User: What chemical problem does this site on the thioesterase superfamily protein from Desulfurispirillum indicum pose for an 80-residue minibinder?

Target: MSFQYPVQMRFSDIDAYGHVNNAVFFTYLETARTNFFLQSFRHFLDQGLLFLVAHAECTYRKPIPLCESVNIDMDIAHIGRSSFTITYRIHDGTSLYAEAKTTMVCLEKQSGKPVSIPEELRTLLTEHLTAPA

Starting binder: MSEEYRRLLFFIRDPKEPNKQIMEAFQAPANASNDELLRAVEKIRRKYPGSDIEIEYYEGGRLIGEFTVEEIREYLRRHR

Predicted starting complex, target first:
Amino acid sequence: MSFQYPVQMRFSDIDAYGHVNNAVFFTYLETARTNFFLQSFRHFLDQGLLFLVAHAECTYRKPIPLCESVNIDMDIAHIGRSSFTITYRIHDGTSLYAEAKTTMVCLEKQSGKPVSIPEELRTLLTEHLTAPA
Amino acid sequence: MSEEYRRLLFFIRDPKEPNKQIMEAFQAPANASNDELLRAVEKIRRKYPGSDIEIEYYEGGRLIGEFTVEEIREYLRRHR
């Protein structure tokens, strides 16, 4: 089941080839997942956990029109012991502009070491898990 | 709060896949050796042969610098 997050692309964030700047693009992805996980991330931070991006990738399929409103659809692609992977599809309902993935790692805040995903979060992630290809 | 960390962000672009952008992160405790960071750099270089790699190096959330692979090798050797 996909979560959809609408984004207004800023004119200054899109280059002449229709690609969002690398740093800015990953900020858009961060905003989308933060809105999806808002209560969960706050809850687990209070318990001494952090969620960091260990790997991210983006593949542009076609140029994003300037000043267009787009949607970011999010699904969970994989759930590991201490990590999970979110997939993103950037589209306007008709055209797919980009696909992305982020691999998140659950860390204990004090030690900075990976720890198992809390069971409550694993249940939430499983509800949004898509079948592997 | 007194437990700082050292972090490398690798921005990777394969010239054969110009529409694809990859970022990988490496993090270690503040007291990790420079050899550990150098090993992480070499691991990324081997994982992505032929790719352009740009590196951002952080200490405790502060950006120390932006480097090529050779530049960060030089930096880490000089700064122990």

Expert: The site is an exposed strand edge, whose backbone needs hydrogen-bond partners amid a mixture of greasy and polar side chains. The binder lays its second strand alongside it: binder N19, Q21, M23 and A25 pair with the backbone of target Y60, C58, A56 and A54, respectively. Binder K20 forms a salt bridge with target E57, and binder E24 hydrogen-bonds to target H55. All structures and binding changes here are computational predictions, not observations.

User: How does the mutant with E4Y and M23Q compare with the starting design in affinity?

Expert: It is predicted to outperform it, and becomes the running best. On the pairing strand, Q23 keeps methionine's backbone bond to target A56 and its contact with F26, but gives up packing against V53 and A56. Loop position 4 makes no lasting contact before or after. These contacts do not explain the gain, and neither substitution can be credited alone.

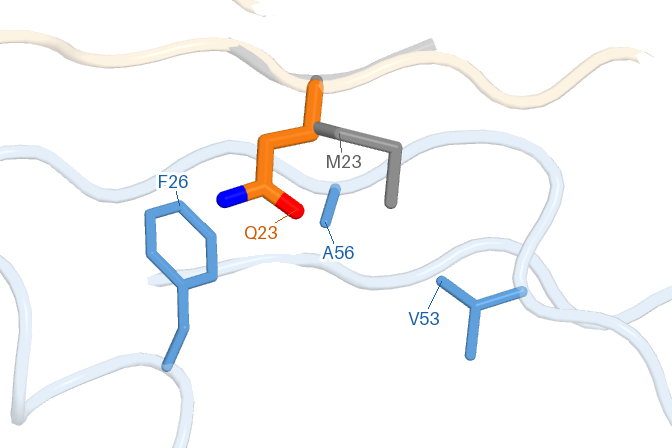
M23Q beside target F26, V53 and A56, with the old side chain gray, the new one orange and target residues blue. Here and below, any dashes link polar atoms that lie close in one sampled model; a bond that most other predictions lack is treated as absent in the text.

User: Would M1Y, Y5W, N19V and K20Y together make binding weaker or stronger?

Expert: Much weaker, the predictions say. The binder adopts a different pose, with W5 against target L52 and Y20 against target Y60. Position 1 leaves target Q110, position 19 loses its hydrogen bonds to Y60, and the salt bridge to E57 disappears. The new aromatic packing apparently cannot replace those polar anchors.

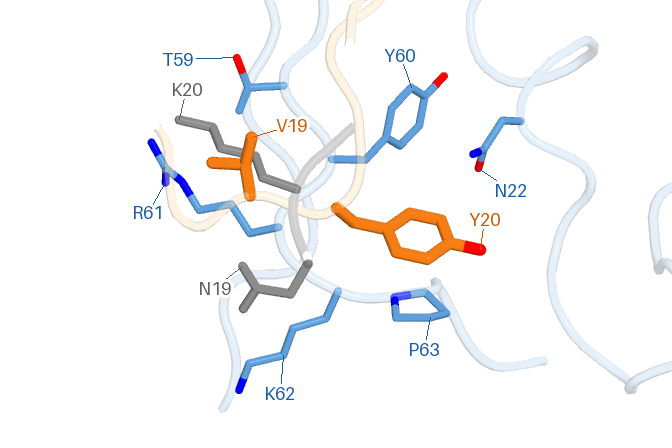
K20Y and N19V near target T59, Y60 and R61, with the old binder laid onto the new pose.

User: Is the binder improved by Y5F, Q21L, Q23E and A25M?

Expert: It appears not; predicted binding worsens greatly. No reliable pose emerges, so the new contacts are unknown. Binder Q21, Q23 and A25 all belong to the paired strand, and leucine cannot reproduce the side-chain hydrogen bond from Q21 to target Y60, but the responsible substitution is unclear.

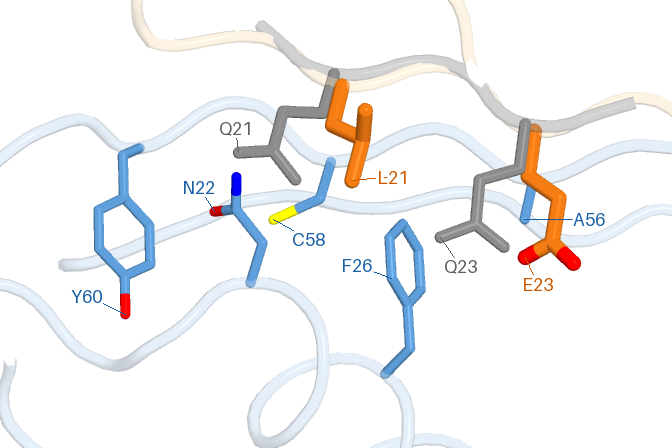
Q21L and Q23E with target F26, A56, C58 and Y60.

User: Would Y5F, R7F, K20D and E24A be a step backward?

Expert: Yes, a large one in the predictions, again without a trustworthy pose. Aspartate replaces the binder lysine that pairs with target E57, potentially turning attraction into repulsion, and alanine cannot make the side-chain hydrogen bond to target H55. Either could contribute, as could the first-strand changes at 5 and 7.

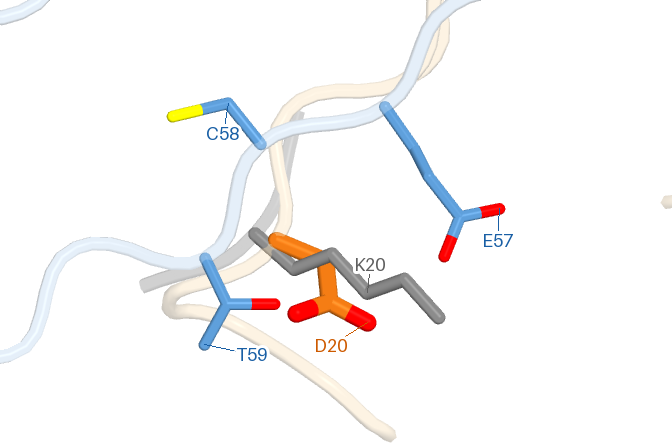
K20D near target E57, with the mutant laid onto the earlier design's pose.

User: How does the mutant with Y5L, A30L, E42D and K43R compare with the running best?

Expert: It outperforms it in predicted affinity, and all four substitutions carry forward. L5, on the first strand, rests against target G112, where tyrosine has no stable contact. Binder S2 gains a hydrogen bond to the backbone of target K109, Y4 meets target Q110, and Q27 meets target L107. Loop position 30 and helix positions 42 and 43 stay clear of the target. Leucine may help the binder's N-terminus settle against this target loop, though its effect is not isolated.

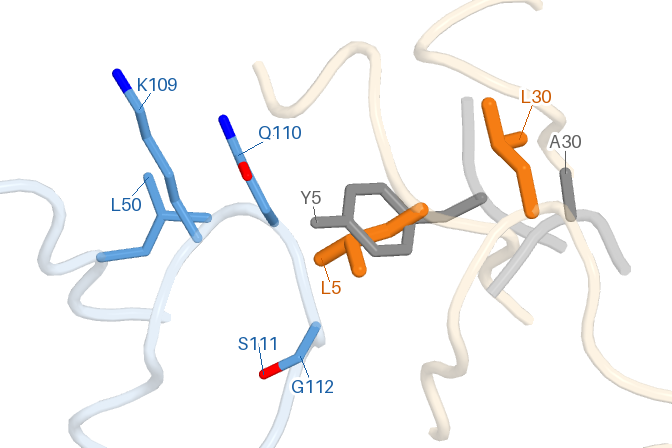
Y5L and A30L, shown with target L50 and the loop from K109 to G112.

User: Would F11A with A28G bind more weakly or more strongly?

Expert: Probably neither; the predictions are roughly equal, so the running best stays. Binder F11 only grazes target N22, and alanine loses that touch. Position 28 brushes target S111 either way. Neither side chain seems to contribute much.

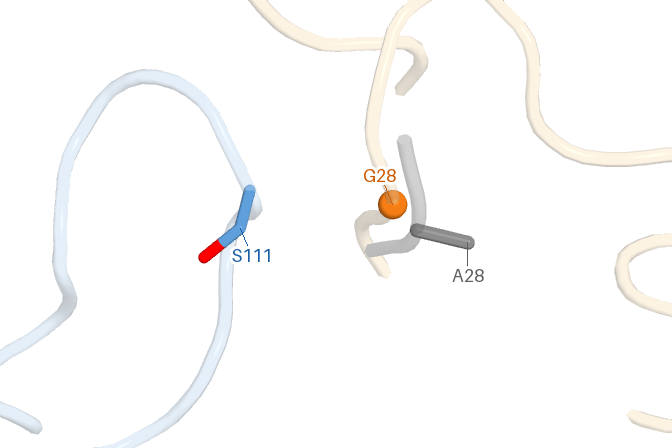
A28G beside target S111.

User: Is the binder improved by E24I?

Expert: It appears not; computed binding worsens. Isoleucine still lies against target H55 but cannot hydrogen-bond to it. Binder Q27 gains contact with target L52, while S2 loses its bond to target K109. This lone substitution suggests that the histidine is better served by a polar partner than by packing alone.

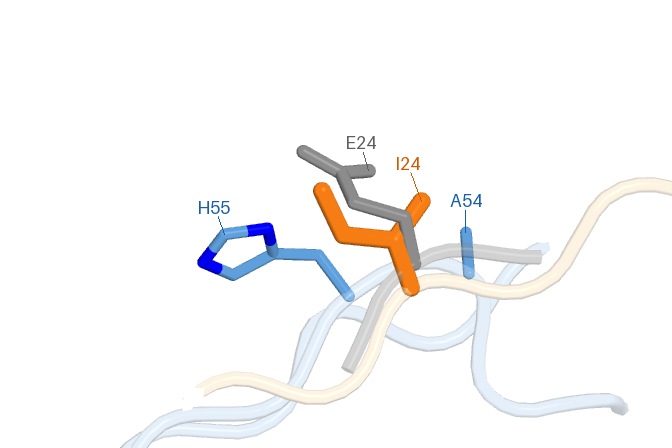
E24I beside target A54 and H55.

User: Would Y4R, L5V, Q21E and Y48V be a step backward?

Expert: Yes, predicted binding worsens. R4 and V5 lose the contacts with target K109, Q110 and G112, and the S2 hydrogen bond goes too. Binder E21 still pairs with target C58 and hydrogen-bonds to Y60, while V48 loses only a faint touch on target H55. Release of the N-terminus is a plausible cause.

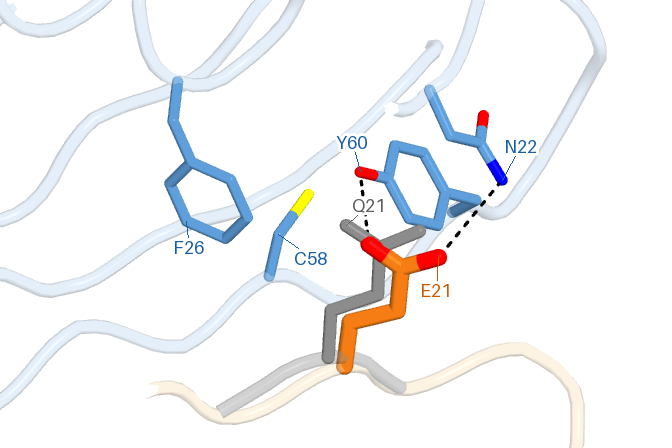
Q21E among target N22, F26, C58 and Y60.

User: How does the mutant with L5F, K20R, Q23L and E24L compare with the running best?

Expert: It falls far short in predicted affinity. F5 adds contacts with target L50, L52 and L107, L23 packs against target F26 and A56, and R20 retains the salt bridge. However, L24 cannot hydrogen-bond to target H55, binder S2 loses target K109, and Y4 leaves target Q110. The extra hydrophobic contact seems not to repay these losses.

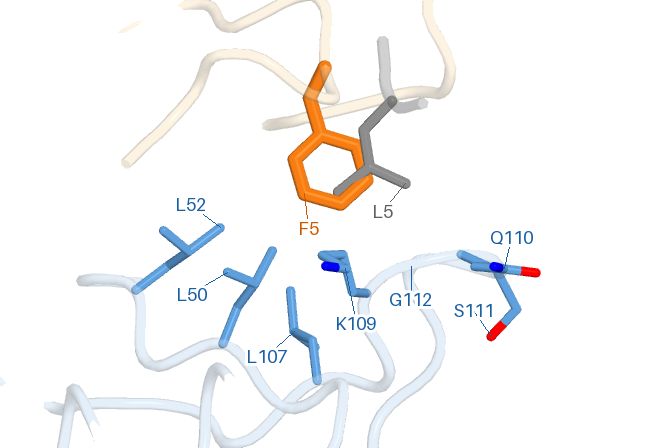
L5F near target L50, L52, L107 and G112.

User: Would I22R make binding weaker or stronger?

Expert: Probably neither; it is predicted to be about equal and is not kept. Binder I22 only skims target H55, A56 and E57, whereas arginine forms a salt bridge with E57. Binder K20 already pairs with that glutamate, so another positive charge may add little.

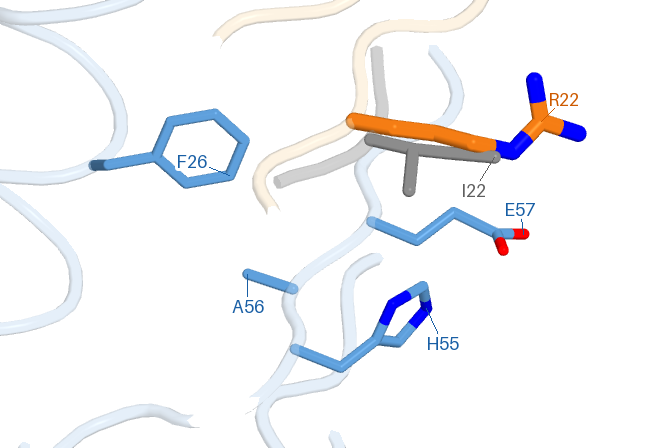
I22R near target H55, A56 and E57.

User: Is the binder improved by I22L, E24Y, A28L and Y48S?

Expert: It appears not; modelled binding is far weaker. L22 packs against target E57, while positions 28 and 48 lose slight contacts. Y24 lies against target H55 without glutamate's hydrogen bond, and the S2 bond to target K109 disappears. Those losses echo E24I, although the other substitutions may deepen the drop.

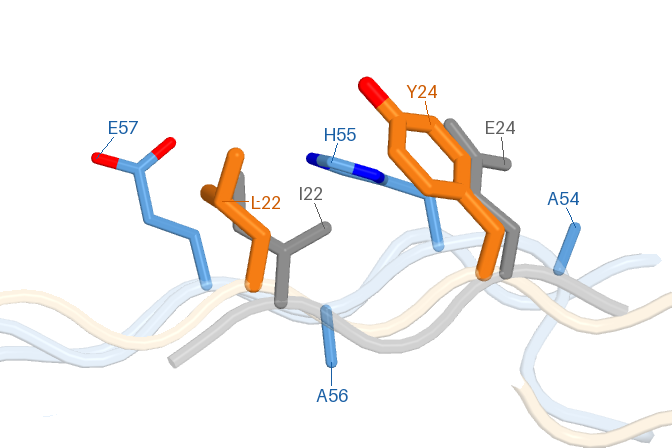
I22L and E24Y along target A54 to E57.

User: Would Y4F, L5F, K20Q and E24W be a step backward?

Expert: Yes, predicted binding worsens sharply. The pose shifts, with F4 reaching target L50 and F5 leaving target G112 for L50 and L52. Neutral Q20 loses the salt bridge to target E57, and W24 packs against target H55 and E57 without the hydrogen bond. Again, aromatic contact seems a poor exchange for specific polar pairs.

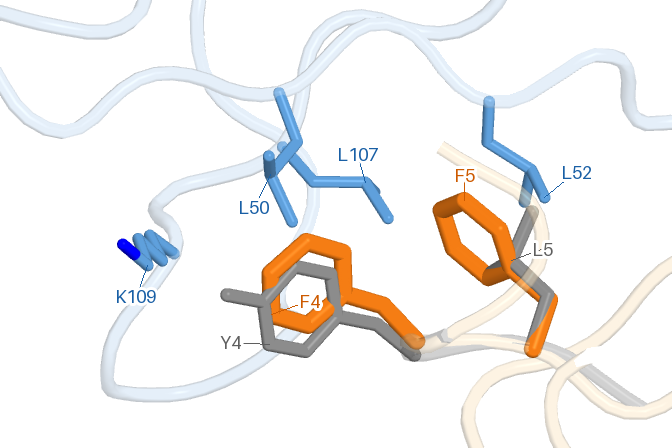
L5F and Y4F near target L50, L52, L107 and K109, with the old binder laid onto the new pose.

User: How does the Q27V mutant compare with the running best?

Expert: It is predicted to outperform it, and becomes the new running best. This second-strand position moves its contact from target L107 to L52, and binder A25 now packs against L52 too. Valine is compact, nonpolar and well suited to strands, so it may let this stretch sit closer to the leucine.

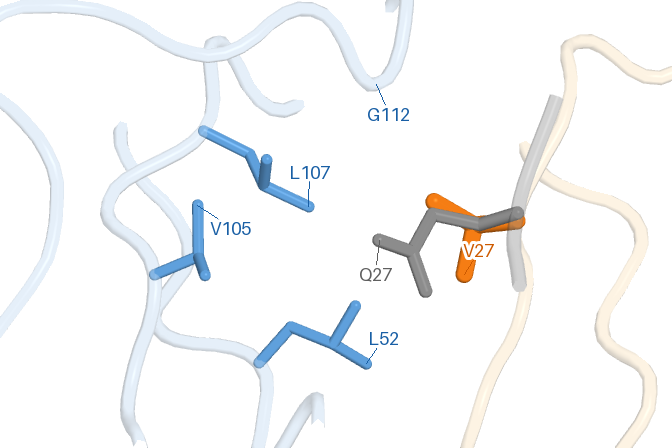
Q27V near target L52, V105, L107 and G112.

User: Would I22M, Q23F, E24S and A25Y make binding weaker or stronger?

Expert: Far weaker, most likely; the prediction yields no dependable pose. These substitutions rewrite the middle of the pairing strand. Rings at 23 and 25 might crowd the backbone bonds to target A56 and A54, and serine may be too short to reach target H55, but without a pose these are conjectures.

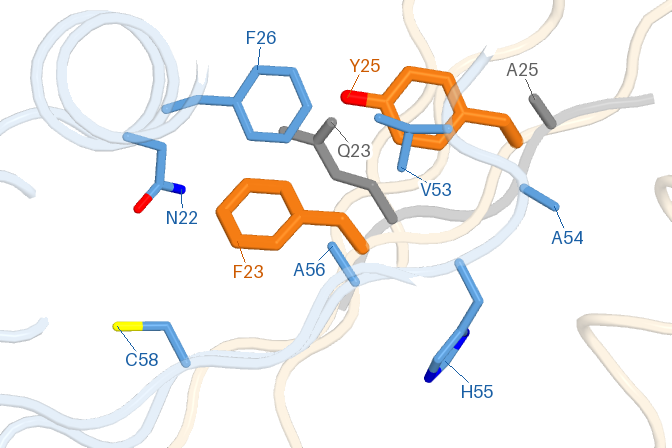
Q23F and A25Y with target F26 and the strand around A54 and A56.

User: Is the binder improved by V27H?

Expert: It appears not; predicted binding worsens. Histidine touches both target L52 and L107, but binder A25 loses L52, Y4 loses target Q110, and L5 loses target G112. The larger, more polar ring may unseat its neighbours.

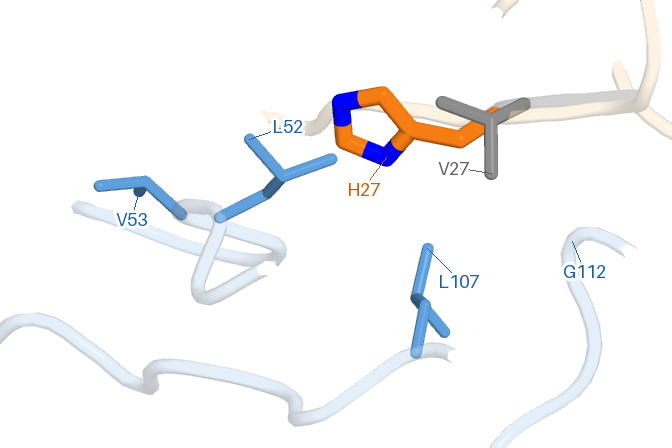
V27H near target L52, V53, L107 and G112.

User: Would K20I, Q21E, Q23E and Y48V be a step backward?

Expert: Yes, computed binding worsens greatly. I20 touches target E57 without a salt bridge. E21 keeps glutamine's hydrogen bonds, but E23 leaves target F26, and binder A25 and V27 both leave target L52. Removing a positive charge and adding negative ones near E57 may be unfavorable, even though the backbone pairing survives.

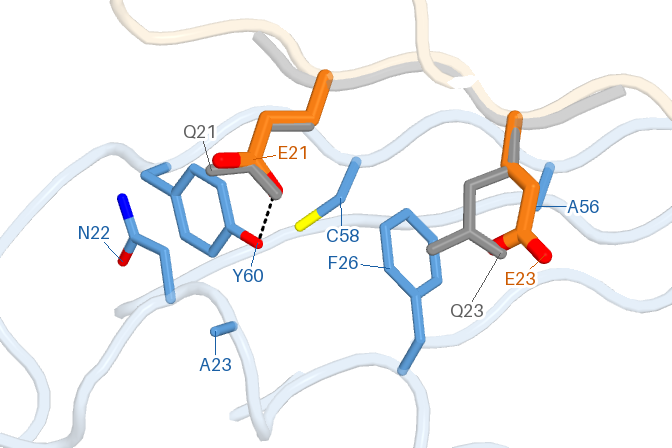
Q21E and Q23E near target N22, F26, A56, C58 and Y60.

User: How does the V27I mutant compare with the running best?

Expert: It falls short in predicted affinity. Isoleucine keeps target L52 and adds L107, while binder M1 reaches L52 and Q21 hydrogen-bonds to target N22. Yet binder A25 loses L52, just as with histidine. Since isoleucine is nonpolar like valine, size is the likelier problem.

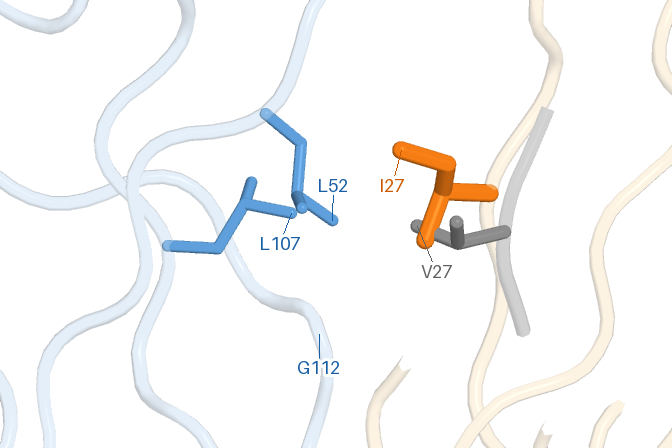
V27I beside target L52, L107 and G112.

User: Which design is best overall?

Expert: The Q27V mutant, which also carries E4Y, Y5L, M23Q, A30L, E42D and K43R. It is predicted to bind far better than the start, with a confidently modelled interface.

Final binder: MSEYLRRLLFFIRDPKEPNKQIQEAFVAPLNASNDELLRAVDRIRRKYPGSDIEIEYYEGGRLIGEFTVEEIREYLRRHR

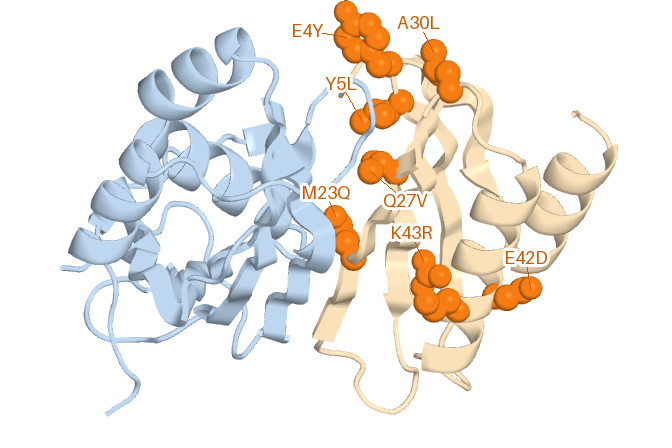
The final complex, with the target pale blue, the binder pale orange and side chains that differ from the start as orange spheres.

User: What does this target want from a binder?

Expert: The predictions favor a strand paired through binder positions 19, 21, 23 and 25 with target Y60, C58, A56 and A54. Glutamines at 21 and 23 suit the surface around target F26, with Q21 also hydrogen-bonding to Y60. Glutamate at 24 supplies a hydrogen bond to target H55, and lysine at 20 a salt bridge to target E57. Near target L52, small nonpolar side chains are favored: alanine at 25 and valine at 27. Binder S2, Y4 and L5 hold the target loop from K109 to G112.

The clearest things to avoid, from single substitutions, are a hydrophobic replacement at 24 and a side chain larger than valine at 27. Mutants that replace K20, put acids at 21 or 23, or add bulk at 5 or 25 also fare poorly in the predictions, though always with other changes present. Extra contacts alone earn little: the predictions favor side chains that fit while preserving the polar pairs and their neighbours' packing.